The target is a plasmid stabilization protein from Verrucomicrobiota, or possibly one domain of it.

Target sequence: MKPYVFHREADEEFLEALRYYARISPELGGRFYDEMEKLLGDVRKAPLRYRVIRQPVRRHLSEIFPYALFYVDRPEDVWVLAVAHFRRKPLYWTHRLG

Starting binder: DKELRKEVKKAFEAIEEALKNKPSEEEYKKALDAMIDIYKRLRRAAEDEGGSSYIRELKRKLRALLKALIHR

Backbone model:
């Protein structure tokens, strides 16, 4: 599978969401963790499969939780820019591109 | 960074100890919070130090422990 790198703010978003669900129950936290790992695995297996929402950024949606992965397919890795709740402002992560 | 390494080592020991026995709900939440907080600190340190392989290895180890705690 293709390597991956999380932007720092994406790591923090994942971890805070994980904390939120896991504090509701360990089972819900586990399901969230597994769903995010699934989305990441999907992207790593087929980086070009998911819709470009703003060049070069692509989005892969969860069907179970109100979250999406925003990422860039780079030559060496998949760069995860955001783990975004659906209620976040559109394109709030654009500053992460540099 | 000696201070960060000291805190990480302490946190790993506490978390591994918590995982030896089936944790109470309170112990689980406390361990979860500690893991997430130290992960964030490691992540910030990795950015400051340019993605040191040592820090990357610690992150990987912590993520494995987090997975173990989440799934019990």
């Amino acid at each position: 599978m293709k390597p991956y790198v999380f932007h720092r703010e994406a790591d923090e978003e994942f971890l805070e969401a994980l904390r939120y669900y896991a504090r509701i129950s360990p089972e819900l936290g586990g399901r969230f963790y597994d769903e995010m790992e699934k989305l990441l695995g999907d992207v790593r297996k087929a980086p070009l499969r998911y819709r470009v929402i703003r060049q070069p950024v692509r989005r892969h949606l969860s069907e179970i939780f109100p979250y999406a992965l925003f990422y860039v397919d780079r030559p060496e890795d998949v760069w995860v820019l955001a783990v975004a709740h659906f209620r976040r402002k559109p394109l709030y992560w654009t500053h992460r591109l540099g | 960074d000696k201070e960060l390494r000291k805190e990480v080592k302490k946190a790993f020991e506490a978390i591994e100890e918590a995982l030896k026995n089936k944790p109470s709900e309170e112990e689980y939440k406390k361990a979860l919070d500690a893991m997430i907080d130290i992960y964030k600190r490691l992540r910030r340190a990795a950015e400051d130090e340019g993605g040191s392989s040592y820090i990357r290895e610690l992150k990987r180890k912590l993520r494995a422990l987090l997975k173990a705690l989440i799934h019990r």

All structures and outcomes below are predictions from a structural model, plausible but unconfirmed by measurement.

## Candidate 1: K59I

With K59I, computed binding goes up, and this candidate becomes the parent for what follows. K59, in the binder's third helix, forms a salt bridge with target D11, whereas isoleucine has no steady contact. Elsewhere, binder K29 gains a hydrogen bond to the backbone of target R23, and binder I70 now packs against target Y33. The lysine may be dispensable because binder R43 and R63 also pair with target D11, and any benefit seems indirect.

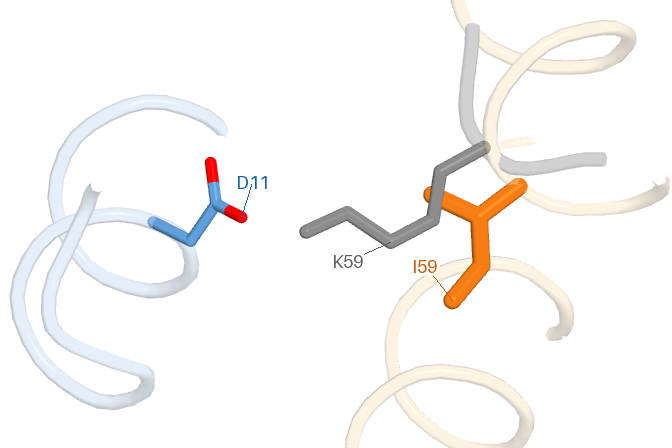
K59I beside target D11, with the old side chain in gray, the new one in orange and target residues in blue. Here and below, any dashes link polar atoms that lie close in one sampled model; the text goes by what most predictions agree on, which may be fewer bonds.

## Candidate 2: E47A+R63Q+I70E

Computed binding goes down sharply with E47A+R63Q+I70E. In the binder's second helix, A47 loses the salt bridge and packing with target R8. In the third, Q63 trades a salt bridge with target D11 for contact with target Y33, and E70 leaves target L18 and Y33 to lie against target E27. The whole pose shifts. A charge probably suits that hydrophobic patch poorly, but no single replacement can be blamed.

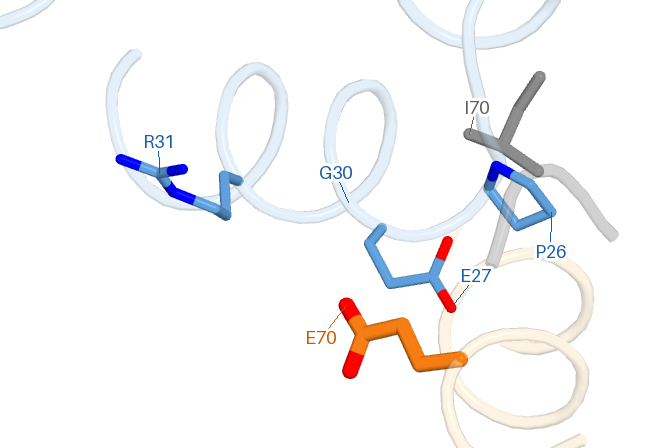
I70E near target P26, E27, G30 and R31, with the old binder laid onto the new pose.

## Candidate 3: Y28F+R43S+R44L

Y28F+R43S+R44L sends computed binding down. F28 rests on target P26 just as the tyrosine does. Binder R43 hydrogen-bonds to the backbone of target F6 and pairs with target D11, while binder R44 pairs with target E12. Serine and leucine merely pack against target R8. The lost polar contacts probably outweigh any relief from no longer having binder R44 close to that like charge.

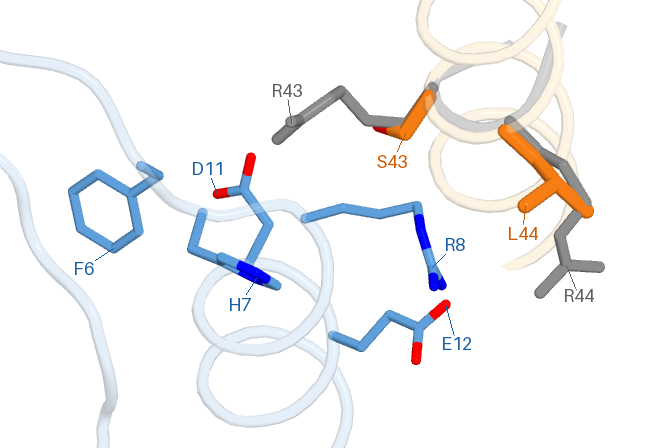
R43S and R44L with target F6, H7, R8, D11 and E12.

## Candidate 4: D33N+E47M+K67R

For D33N+E47M+K67R, computed binding goes down steeply, and the model cannot place the binder with confidence. In the parent, binder D33 bridges target R19 and R23, binder E47 pairs with target R8, and binder K67 lies against target Y33. Neutralizing two acids that face arginines is a plausible cause, though there are no reliable new contacts to check it against.

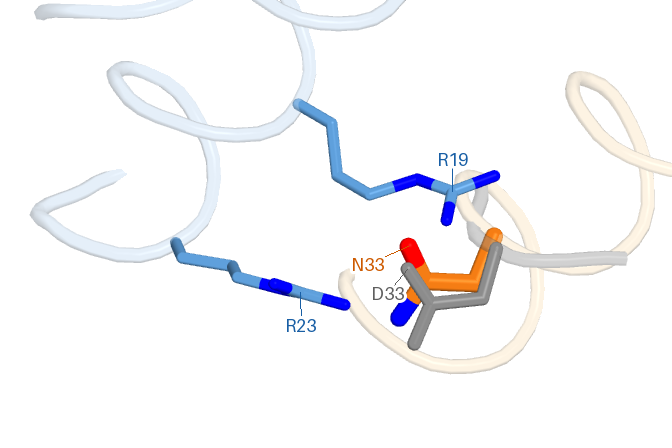
D33N with target R19 and R23.

## Candidate 5: R44W+R63H+I70N

R44W+R63H+I70N brings computed binding far down. W44 gives up the salt bridge to target E12 and only grazes target R8. H63 has just faint contact with target D11 and Y33. N70 still meets target L18 and Y33, but offers a polar amide to a largely nonpolar surface, and binder L66 loses its packing on target L18. Any of these could contribute.

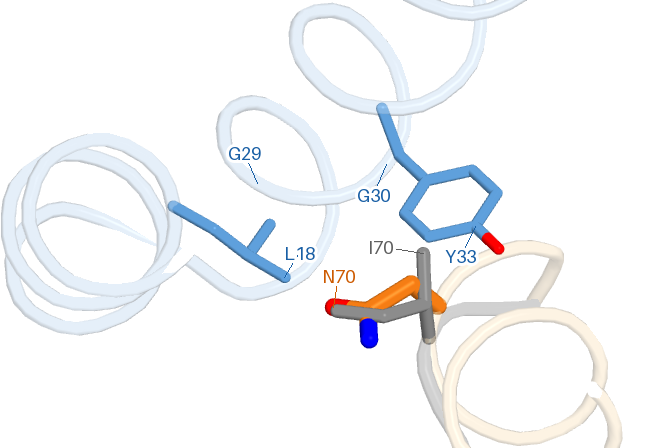
I70N among target L18, G29, G30 and Y33.

## Candidate 6: D33V+D37E+L66F

Under D33V+D37E+L66F, computed binding goes down heavily and no dependable pose emerges. Valine cannot make the salt bridges of binder D33 to target R19 and R23. Glutamate lengthens the other acid paired with target R19, and phenylalanine adds bulk where binder L66 meets target L18 and Y33. Lost charge pairing and crowding are both possible explanations.

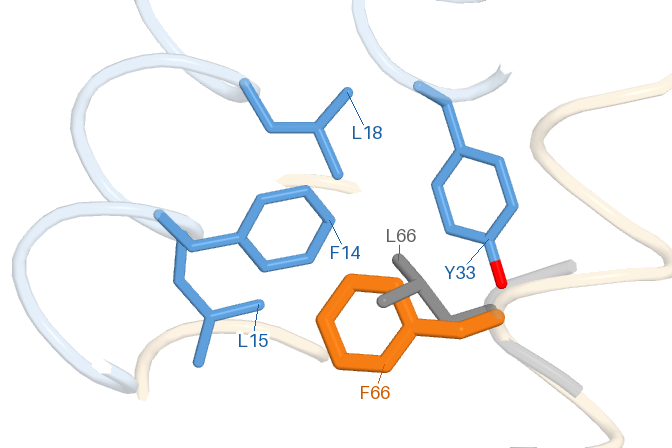
L66F near target F14, L15, L18 and Y33, with the variant laid onto the earlier design's pose.

## Candidate 7: Y28F

Y28F alone leaves computed binding about level, so the parent stays. Either ring packs against target P26, and binder I70 picks up a contact with target G30. The hydroxyl appears unnecessary, which points to the two arginine replacements as the source of the drop in candidate 3.

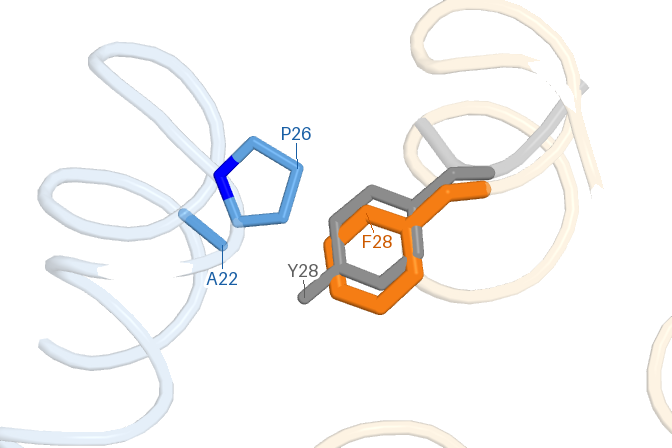
Y28F with target A22 and P26.

## Candidate 8: L32E

With L32E, computed binding goes down a long way, and the binder's placement becomes uncertain. L32, in the second helix, only brushes target R19 and A22 in the parent. A nearby arginine might seem to invite an acid, but this position probably becomes too enclosed on binding to hold a charge. The leucine's slight contacts do not by themselves explain so large a loss.

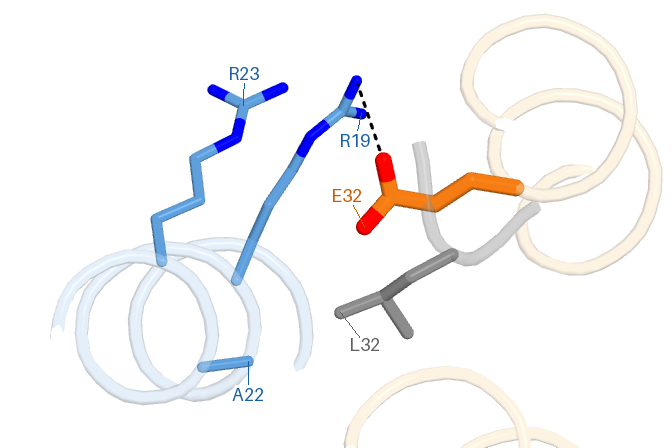
L32E with target R19, A22 and R23.

## Candidate 9: E47D

Computed binding is essentially unchanged by E47D, which is not kept. The shorter aspartate no longer packs along target R8 but preserves the salt bridge to it. Charge therefore seems to matter more than length here.

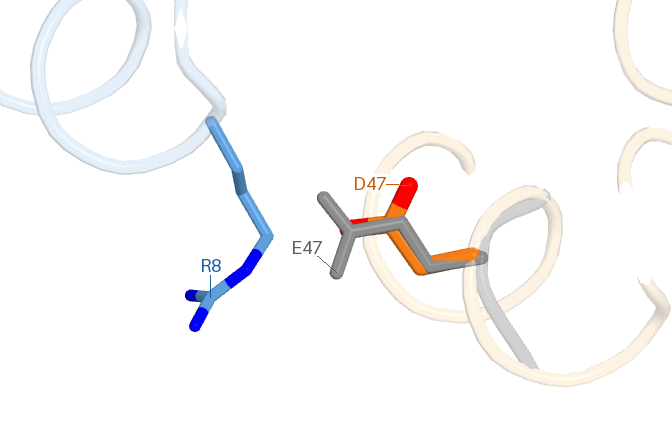
E47D facing target R8.

## Candidate 10: K40S

K40S drives computed binding down sharply. From the second helix, binder K40 lies along target E12 and forms a salt bridge with target E16. Serine does neither and scarcely reaches target L15. A long, positive side chain is apparently worth having between these acids, despite the like charge of target R19 nearby.

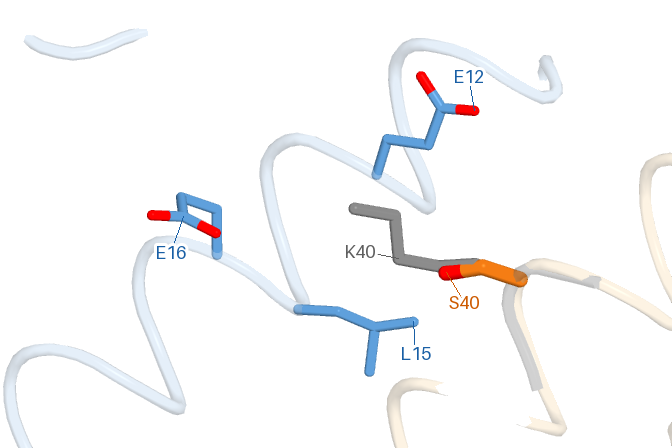
K40S with target E12, L15 and E16.

## Candidate 11: D37P

When D37P is introduced, computed binding goes down. The salt bridge to target R19 dwindles to a glancing contact. Proline also lacks the backbone NH that a helix needs, so distortion of the binder's second helix may add to the cost.

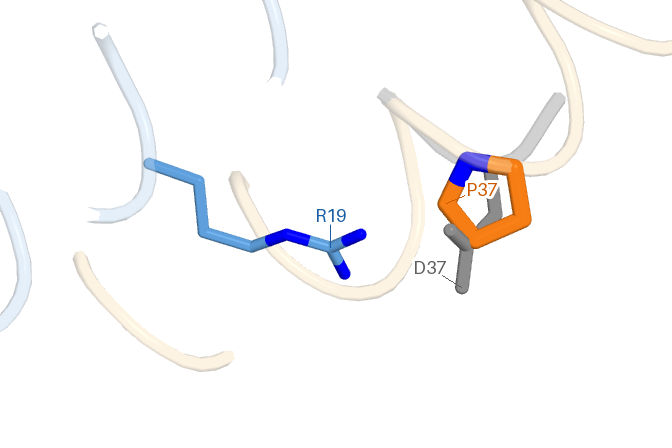
D37P beside target R19.

## Candidate 12: I70V

I70V moves computed binding up and joins K59I in the new parent. Isoleucine packs against target L18 and Y33, while valine sits against target G29, G30 and Y33. Glycines leave the target's helix backbone exposed, and a smaller nonpolar side chain may let the binder settle closer to it. Binder L32 also gains firmer contact with target R19 and A22. The gain comes even though binder L66 loses target Y33 and binder K29 exchanges its backbone hydrogen bond to target R23 for a like-charge approach.

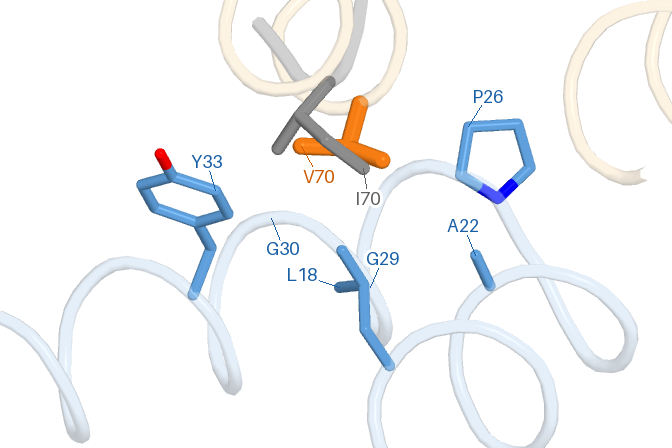
I70V among target L18, A22, P26, G29, G30 and Y33.

## Candidate 13: D1M

Computed binding goes down with D1M. Neither residue makes steady contact with the target from the binder's N-terminus. Farther away, binder L32 loses its packing on target R19 and A22, while binder E25 gains target P26 and binder K29 and L66 recover the contacts they lost in candidate 12. These mixed changes give no clear explanation.

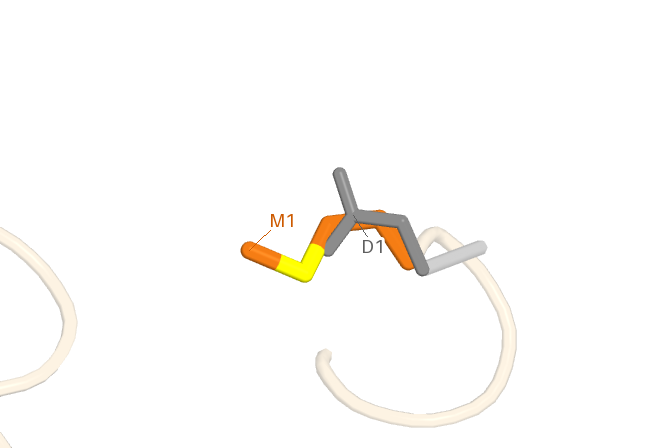
D1M, with no target residue close enough to be drawn.

## Candidate 14: R44A+E47S+H71Q

R44A+E47S+H71Q takes computed binding down. A44 and S47 forfeit the salt bridges to target E12 and R8, respectively, and hardly reach the arginine. Near the end of the third helix, Q71 keeps the hydrogen bond to target D34. It lacks the histidine's bond to the backbone of target G30, however, and its packing against target G30, Y33 and D34. Both ends of the interface lose contacts, and their shares cannot be separated.

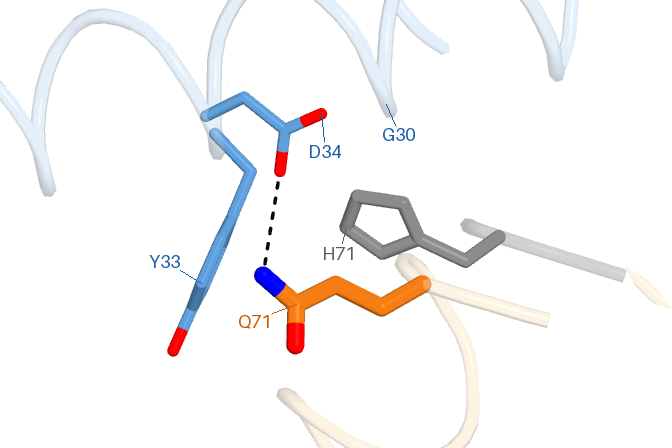
H71Q with target G30, Y33 and D34.

## Candidate 15: D33N+E47Q+L66A

With D33N+E47Q+L66A, computed binding goes far down, and the model settles on no reliable arrangement. The two amides resemble the parent's acids in shape but carry no charge to pair with target R19, R23 and R8. Alanine removes most of the side chain that meets target L18. As in candidates 4 and 6, the pose is lost along with binder D33, which is suggestive, although other replacements accompany it each time.

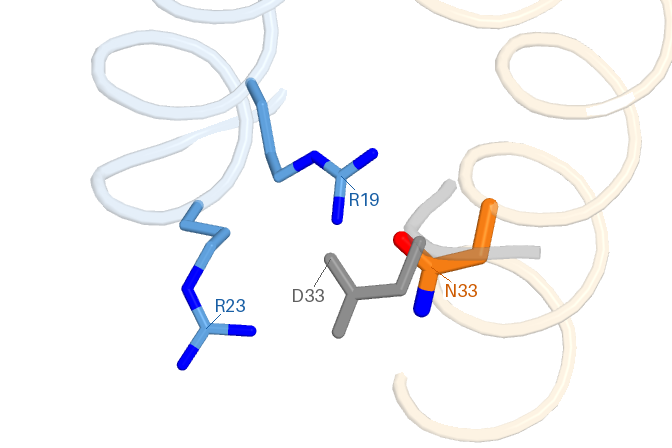
D33N facing target R19 and R23.

## Candidate 16: I36Y

I36Y pushes computed binding down by a wide margin. Binder I36 packs against target L15 and R19 in the middle of the second helix. Tyrosine keeps both contacts and adds target E16, and binder Y28 gains a hydrogen bond to the backbone of target A22. However, binder D37 loses its salt bridge to target R19, and binder K40 its packing on target E12. The ring seems too large for this spot, gaining contacts at its neighbors' expense.

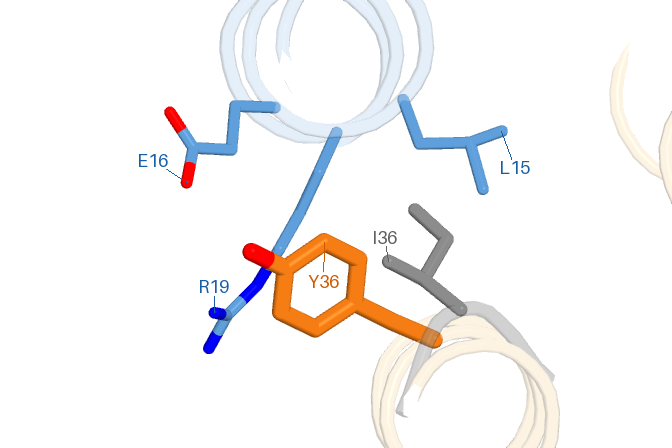
I36Y with target L15, E16 and R19.

## Candidate 17: Y28D+D37M+R63L

Computed binding goes down steeply for Y28D+D37M+R63L. D28 loses the ring's contact with target P26, and M37 loses the salt bridge to target R19. L63 only skims target Y33, whereas the arginine pairs with target D11 and packs against target F14. Binder L32 and H71 also lose packing. None of the three new side chains makes up for the contacts it removes.

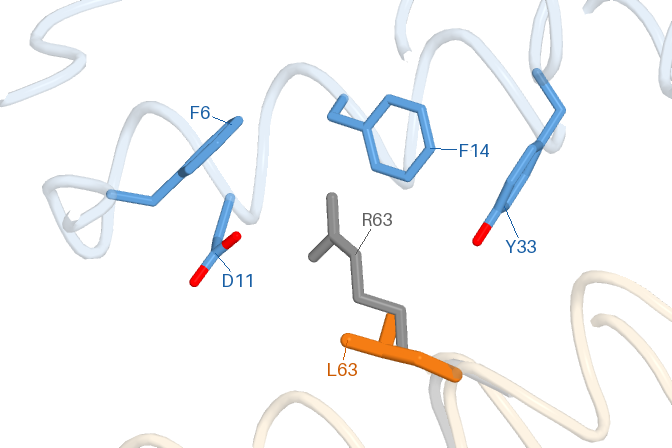
R63L with target F6, D11, F14 and Y33.

## Candidate 18: I15G+Y28F+R63M

With I15G+Y28F+R63M, computed binding goes up, and all three replacements are kept. Binder position 15, in the first helix, has no steady target contact before or after. F28 packs against target A22 as well as P26. M63 gives up the salt bridge to target D11 but meets both target F14 and Y33, while binder L66 and V70 lose packing on target L18 and Y33, respectively.

Methionine's long, flexible, nonpolar chain may suit these two rings better than the glutamine, histidine and leucine tried earlier. That remains an inference, since position 63 never changes alone, although Y28F by itself makes little difference in an earlier parent.

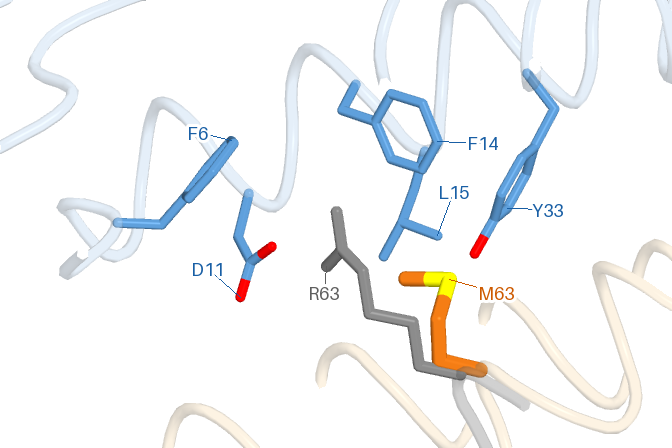
R63M with target F6, D11, F14, L15 and Y33.

## What the predictions favor

The best design is candidate 18, carrying I15G+Y28F+K59I+R63M+I70V. Its computed binding is far above that of the starting binder, and its interface is predicted with confidence.

Final binder: DKELRKEVKKAFEAGEEALKNKPSEEEFKKALDAMIDIYKRLRRAAEDEGGSSYIRELIRKLMALLKALVHR

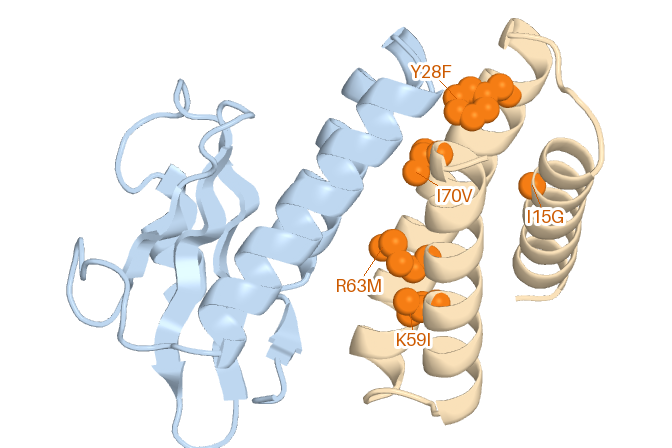
The final complex, with the target in pale blue, the binder in pale orange and the side chains that differ from the start as orange spheres.

The predictions favor a second helix that matches the target's alternating charges. That means binder acids at 33 and 37 for target R19 (with 33 also reaching R23), and either acid at 47 for target R8. It also means long basic side chains at 40, 43 and 44 for target E16, D11 and E12, respectively. The evidence is clearest for binder K40, which is tested alone, and much of the rest comes from combined replacements.

Between these charges, the favored binder has an aromatic ring at 28 against target P26, leucine at 32 against target R19 and A22, and isoleucine at 36 against target L15 and R19. Binder Y39, never varied, packs on target L15 and hydrogen-bonds to target D11.

On the third helix, the predictions favor methionine at 63 for target F14 and Y33, a small nonpolar residue at 70 for target G29 and G30, and histidine at 71 for target G30 and D34. Binder K67 adds a salt bridge to target E37, and the basic residues at 59 and 63 appear dispensable.

The predictions argue against an acid at binder position 32, a bulky ring at 36, proline at 37 and a short neutral residue at 40. More tentatively, they also disfavor polar residues at 70 and removing the charge at 33.